Shaping a minibinder for a phosphohistidine phosphatase

A site that mixes charged side chains, polar amides and aromatic rings poses a chemical problem: any group that a binder buries gives up its contact with water, and the new partner must repay that cost. Here the site belongs to a phosphohistidine phosphatase from Bacteroidota, and the binder is a 76-residue miniprotein. Every structure is modeled, and every verdict on binding is a prediction drawn from the modeled interface, not a measurement.

The target sequence is: MERTLVMIRHAKSSWANPLQSDFERPLNDRGEHDAPMMGERLMKRNLLPDVIIASTAKRAKQTAKKIAKAVGYDERNIVWHEKLYHCIPSVFEEVLYEVADDAKTVYIVAHNPGITEFVNELSDKFCTDNMPTCGMVGARFEAEQWNEFSRTNKEVFLFDYPKNI

The starting binder is: MLHLTIREDDFATGEGAIVLEAPVRDKRDGIAVARQYLADRNARNVFVDADPDDDKHTEVRFTAPNGRRKILYAEI

Predicted structure:
């Protein structure tokens, strides 16, 4: 069965409140604009999610909800994982192993540098120096179950970000 | 005269504080101060998360010698 994984870095966050913890930093105005715009690009590509998984950090929550709205996904069905907050690449595999096997297309909304490190492992034919805020990487692979996921031998077919005109 | 602010946050908790504030003459001087801060702390696995559309803020991820992962936020 062909599976699709879309890795999404949260949109640009605010530094306006210096007393606010990193976990609670919200999107800034740019991030609030970029997230729905990038969701609309996913909708136009017909890359609709069966499940959205996201970090519980406020900026990731806001990004995931705005993308969900743009692609017609009910935000109440978003799967929140605290361990995605600034995680290392192996945690992405752990959360993918929990995905129901009837899901074909999965989004994960998370953070640098783990997300950049992860996407650079997926294919010998793809590498980026940085996943930009609200950037996204789409990968395809064959698997009967999500617990068969590995970080290699994927087809990276999408790399997009807000300023990619 | 520009003003450099460096905030250092712990990845695991999201807790942190401003660790340095200094006037700097220009952005090059500010970058040099931030590089020296990281060198003085023997930072490893340094990842510079520069945003070409945000010339005021830079995030830097690194690993401290004790293995703790950190984020340094510099405003110049």
């Amino acid at each position: 069965m062909e599976r699709t994984l879309v890795m999404i870095r949260h949109a640009k966050s605010s530094w306006a409140n210096p007393l606010q913890s990193d976990f609670e930093r919200p999107l800034n105005d740019r991030g609030e604009h970029d997230a729905p715009m990038m969701g609309e690009r996913l909708m136009k590509r017909n890359l609709l999610p069966d499940v959205i998984i996201a970090s519980t950090a406020k900026r990731a929550k806001q990004t995931a909800k705005k993308i969900a709205k743009a692609v017609g996904y009910d935000e109440r069905n978003i799967v929140w994982h605290e361990k995605l907050y600034h995680c290392i690449p192996s945690v992405f595999e752990e959360v993918l192993y929990e995905v129901a096997d009837d899901a074909k297309t999965v989004y994960i909304v998370a953070h640098n540098p783990g997300i950049t490190e992860f996407v650079n492992e997926l294919s010998d034919k793809f590498c980026t120096d940085n996943m930009p805020t609200c950037g996204m990487v789409g990968a395809r692979f064959e698997a009967e179950q999500w617990n068969e996921f590995s970080r290699t031998n994927k087809e990276v077919f999408l790399f997009d970000y807000p300023k990619n005109i | 005269m520009l003003h450099l602010t460096i905030r250092e946050d712990d990845f695991a908790t999201g807790e942190g504080a401003i660790v340095l504030e200094a006037p700097v003459r220009d952005k090059r001087d500010g970058i040099a101060v931030a590089r020296q801060y990281l060198a003085d702390r023997n930072a490893r696995n340094v990842f510079v998360d520069a945003d070409p559309d945000d010339d005021k803020h830079t995030e830097v991820r690194f690993t401290a010698p004790n293995g703790r992962r950190k984020i340094l936020y510099a405003e110049i």

Each design makes substitutions in the parent, meaning the best binder so far, and is compared with it.

True or false: the F47N design would outperform the parent. False, it is predicted to underperform. In the parent, strand residue Phe47 rests against the target's Asn112, Pro113 and Thr116. The asparagine design has no reliable pose, so its contacts are unknown, but a small polar amide probably cannot replace the ring's broad packing surface.

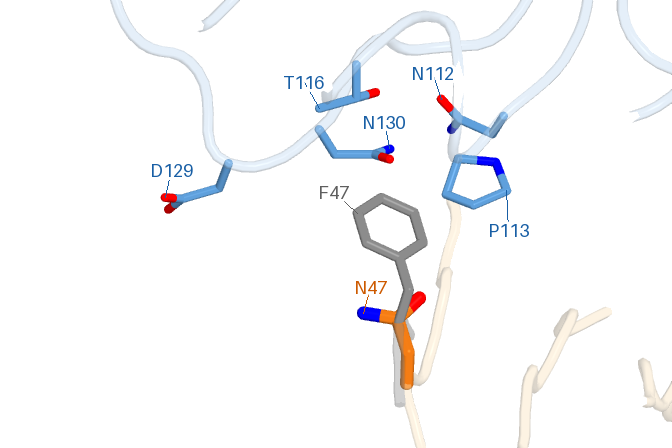
F47N is shown with the old side chain in gray, the new one in orange and target residues, including Asn112, Pro113 and Thr116, in blue. The close-ups each come from a single predicted structure, whose polar contacts are dashed; the discussion ignores those that don't recur across predictions.

What does E59M do to the interaction with the target? It is predicted to loosen it. The binder's Glu59, on a strand, forms a salt bridge with target Arg9 and lies against target Trp15. Methionine cannot be placed with confidence. It offers similar length without the charge, which suggests that the carboxylate matters.

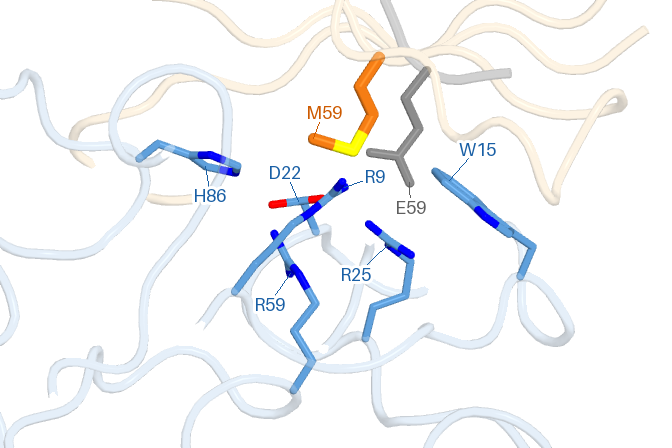
E59M is shown with target residues including Arg9, Trp15, Asp22 and Arg25.

If D51P is introduced, does binding go down? Yes, predicted binding drops. From a binder loop, Asp51 pairs with the positive charges of the target's Lys12 and Arg30. The proline complex is uncertain, but proline cannot form salt bridges and restricts the backbone, and either effect could explain the loss.

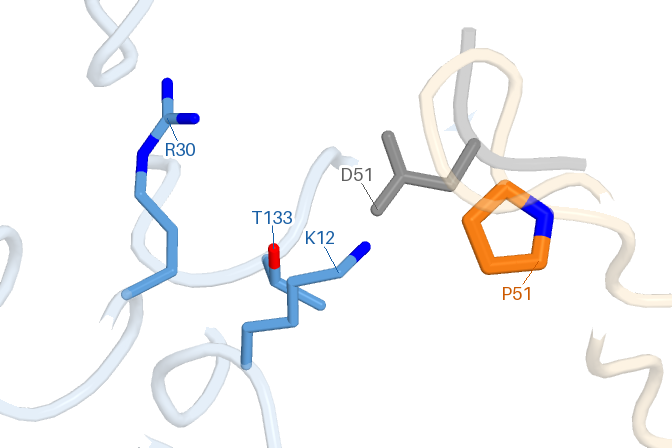
D51P is shown with target Lys12, Arg30 and Thr133.

If the binder carried D49T, would its binding get stronger? No, it is expected to weaken instead. Strand residue Asp49 of the binder makes a salt bridge to target Arg9 and hydrogen bonds to target Asn112 and Asn130. No trustworthy arrangement emerges for threonine, whose short, neutral side chain is probably a poor partner for arginine.

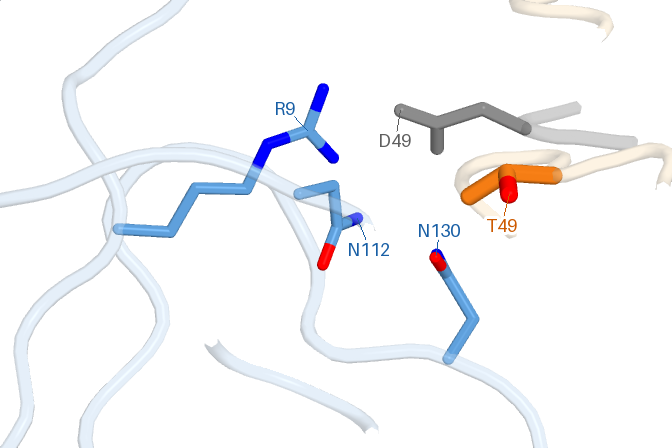
D49T is shown with target Arg9, Asn112 and Asn130.

Does D9E reduce how well the binder holds the target? No, the predicted hold becomes firmer. The binder's Asp9, on the first strand, sits near the like charge of target Asp22. Glu9 instead packs against target Ser21 and Asp22 and hydrogen bonds to the latter's backbone, so the extra methylene may let the same charge find a better position. Elsewhere, binder Tyr73 gains packing with target Asp22, binder Glu59 comes near that same acid, and binder Asp49 loses its hydrogen bonds to target Asn112 and Asn130. D9E is carried forward.

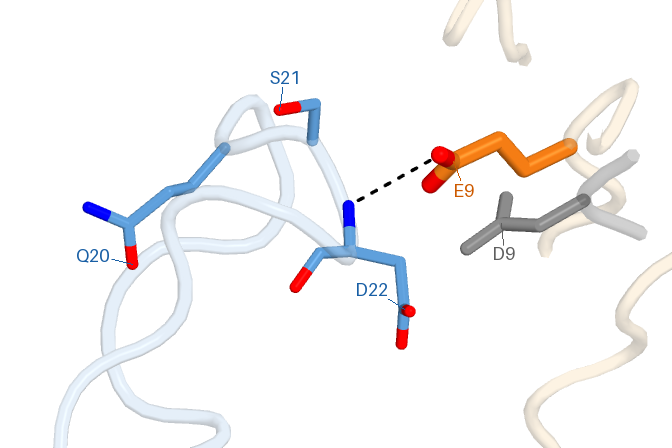
D9E is shown with target Gln20, Ser21 and Asp22.

True or false: D49N would boost the binder's affinity. False, computed affinity goes down. The parent's Asp49 has a salt bridge with target Arg9, whereas Asn49 hydrogen bonds to target Arg9 and Asn112. Binder Asp53 also gains a salt bridge to target Arg30, yet the design still falls behind. Since asparagine nearly preserves the shape, and threonine also fares worse, negative charge appears to be what counts here.

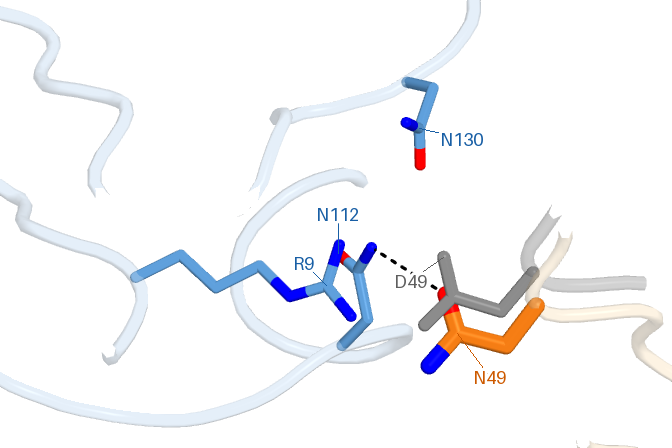
D49N is shown with target Arg9, Asn112 and Asn130.

True or false: the E59N design would bind better than the parent. False, it is predicted to bind far worse. In this parent, Glu59 lies against target Trp15 and near target Asp22, and its salt bridge is with target Arg25. The asparagine design yields no dependable structure. Being shorter and neutral, it plausibly sacrifices both reach and charge pairing.

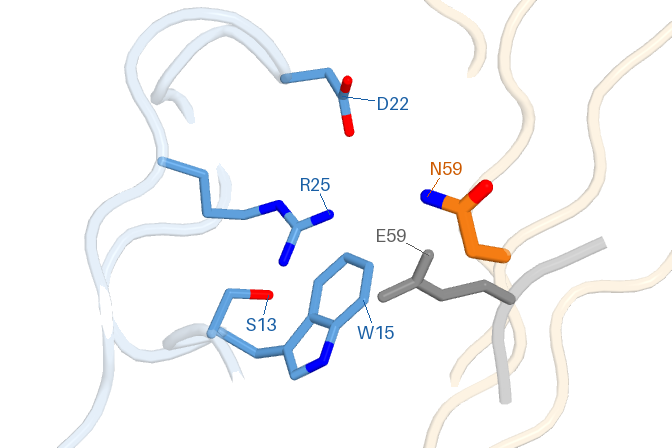
E59N is shown with target Ser13, Trp15, Asp22 and Arg25.

Say what E59L does to the interaction. It loosens the modeled interaction. Leucine could in principle suit the ring of target Trp15, but it cannot replace the salt bridge from binder Glu59 to target Arg25, and its own contacts remain unresolved. Together with methionine and asparagine, it suggests that this position needs an acid, despite the nearby target Asp22.

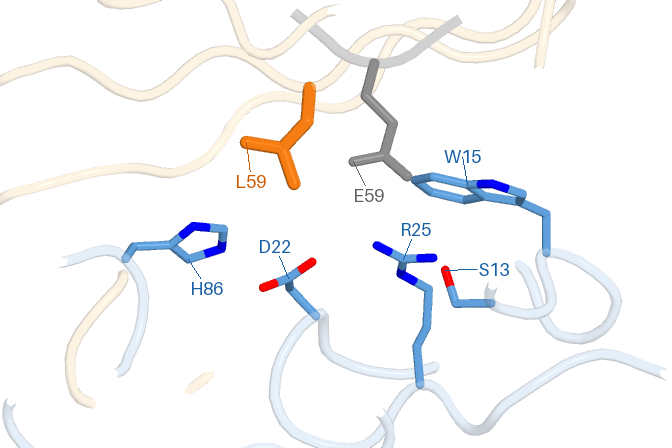
E59L is shown with target residues including Trp15, Asp22 and Arg25.

If F11W is introduced, does binding fall? No, predicted binding holds about steady. The binder's loop residue Phe11 leans on target His86, and Trp11 touches both that residue and target Tyr85. The larger ring fits but brings no clear benefit, so the parent keeps phenylalanine.

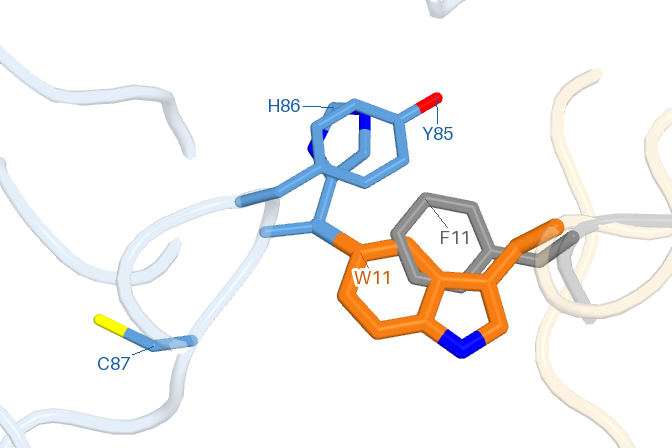
F11W is shown with target Tyr85, His86 and Cys87.

If the binder carried F47S, would it bind more strongly? No, it is predicted to weaken greatly. The parent's Phe47 covers target Asn112 and Pro113, while the serine design has no well-defined fit. Both small polar replacements do poorly, which supports the inference that this patch needs a large nonpolar surface against it.

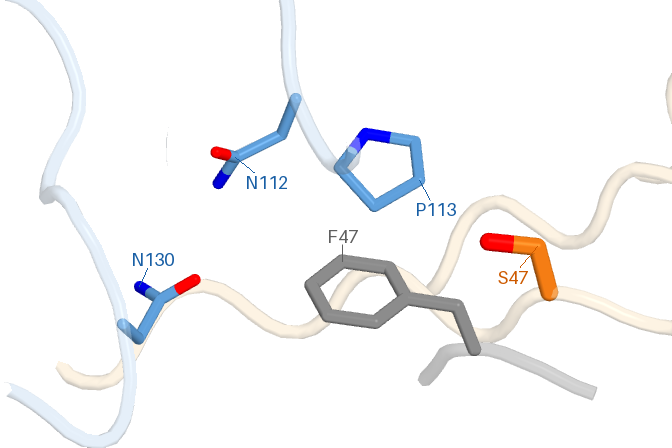
F47S is shown with target Asn112, Pro113 and Asn130.

Does R61H reduce the binder's hold on the target? No, the modeled hold becomes much firmer. On a binder strand, Arg61 packs against target His86 and Pro113 but lies near another positive charge, target Arg59. The smaller, mostly neutral His61 keeps the Pro113 contact without that pairing of like charges. Binder Asp49 also regains its hydrogen bonds to target Asn112 and Asn130, and the backbone of binder Ala50 bonds to Asn130 as well. Less repulsion and better seating of the neighboring strand may both contribute. R61H joins D9E in the parent.

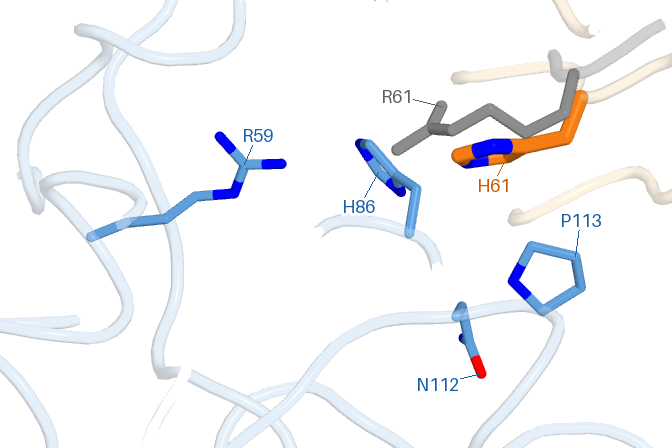
R61H is shown with target Arg59, His86, Asn112 and Pro113.

True or false: G14Q would raise affinity for the target. False, predicted affinity stays roughly level. The binder's strand residue Gly14 only grazes target Ser21, whereas Gln14 hydrogen bonds to it and packs against it and target Phe23. Target His86 meanwhile gains contact with binder His61 and loses it with binder Ile71. The contacts do not explain the tie, and the parent is unchanged.

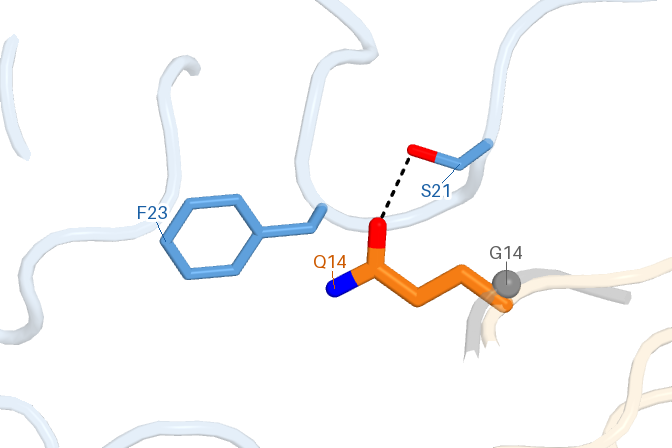
G14Q is shown with target Ser21 and Phe23.

True or false: the D54Q design would outperform the parent. False, it is expected to fall far short. In a binder loop, Asp54 lies against target Lys12 and forms a salt bridge with it. The glutamine model is too uncertain to read, but loss of the negative charge is a likely cause.

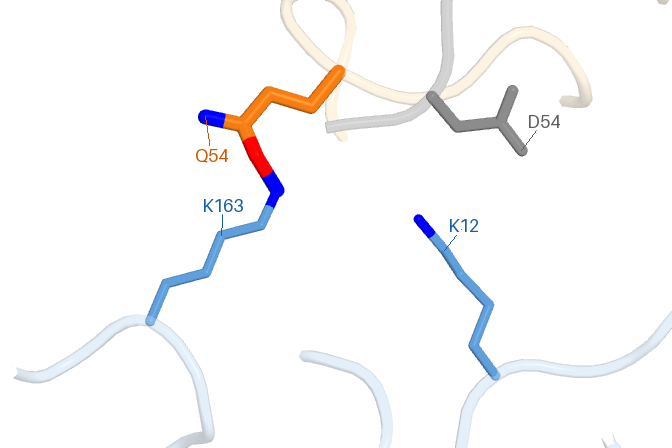
D54Q is shown with target Lys12 and Lys163.

What does Y73L do to the interaction? It is predicted to tighten it. The parent's Tyr73, on the last strand, contacts target Trp15, Asp22 and Arg25 and hydrogen bonds to Asp22. Leu73 retains only the packing with Trp15. Binder Asp53 gains a salt bridge to target Lys163, while binder Ala50 loses its backbone bond to target Asn130 and binder Ile71 leaves target His86. These contacts do not readily explain the gain, though a compact nonpolar group may suit the tryptophan without crowding the charges beside it. Y73L is carried forward.

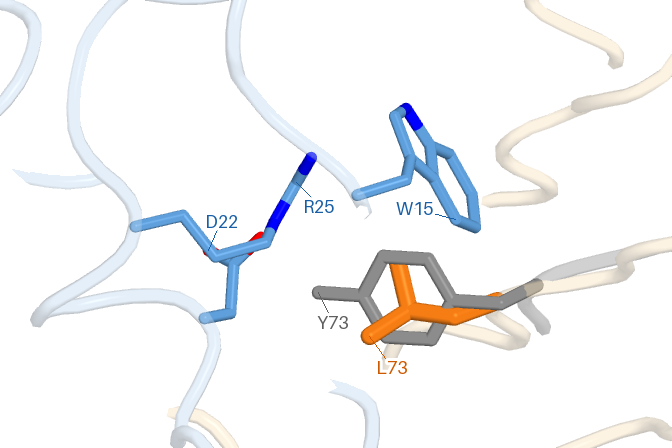
Y73L is shown with target Trp15, Asp22 and Arg25.

If F11L and G14Q are introduced together, does binding go down? No, predicted binding goes up. Binder Leu11 packs against target Tyr85 and His86, as Phe11 does in this parent. Where binder Gly14 just brushes target Ser21, Gln14 hydrogen bonds to it and reaches target Phe23. Binder His61 also gains contact with target His86. G14Q alone ties with an earlier parent and F11L is not tested alone, so the credit belongs to the pair. Both are kept.

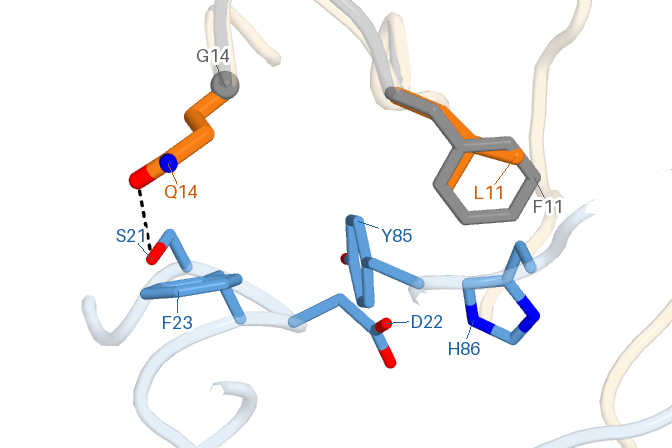
F11L and G14Q are shown with target Ser21, Asp22, Phe23, Tyr85 and His86.

The best design overall carries D9E, F11L, G14Q, R61H and Y73L. It is predicted to bind far better than the starting binder, and its interface is modeled with confidence.

Its sequence is: MLHLTIREEDLATQEGAIVLEAPVRDKRDGIAVARQYLADRNARNVFVDADPDDDKHTEVHFTAPNGRRKILLAEI

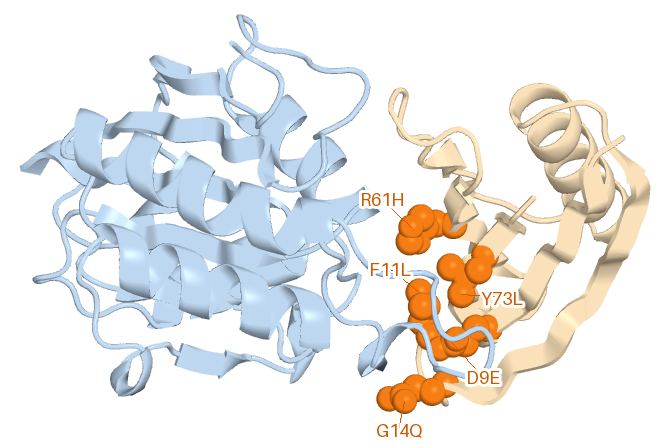
The whole final complex is shown with the target in pale blue, the binder in pale orange and the side chains that differ from the start as orange spheres.

For this target, the predictions favor acids facing its basic residues: binder Asp49 with target Arg9, binder Asp51 with target Lys12 and Arg30, binder Asp54 with target Lys12, and binder Glu59 with target Arg25. Around these they favor nonpolar packing, with the binder's large Phe47 over target Asn112 and Pro113 and its compact Leu73 against target Trp15. The binder's His57 also meets that tryptophan, and its Arg69 bonds to the backbone of target His86, though neither position is varied.

The predictions also prefer histidine to arginine at binder position 61, and a glutamate at position 9 that reaches the backbone of target Asp22. Binder Leu11 and Gln14 are favored as a pair, the first against target Tyr85 and His86 and the second against target Ser21 and Phe23. The models argue against neutralizing the salt-bridging acids, putting a small polar residue at binder position 47, or placing a positive charge beside target Arg59. Extra contacts alone are no assurance of better predicted binding.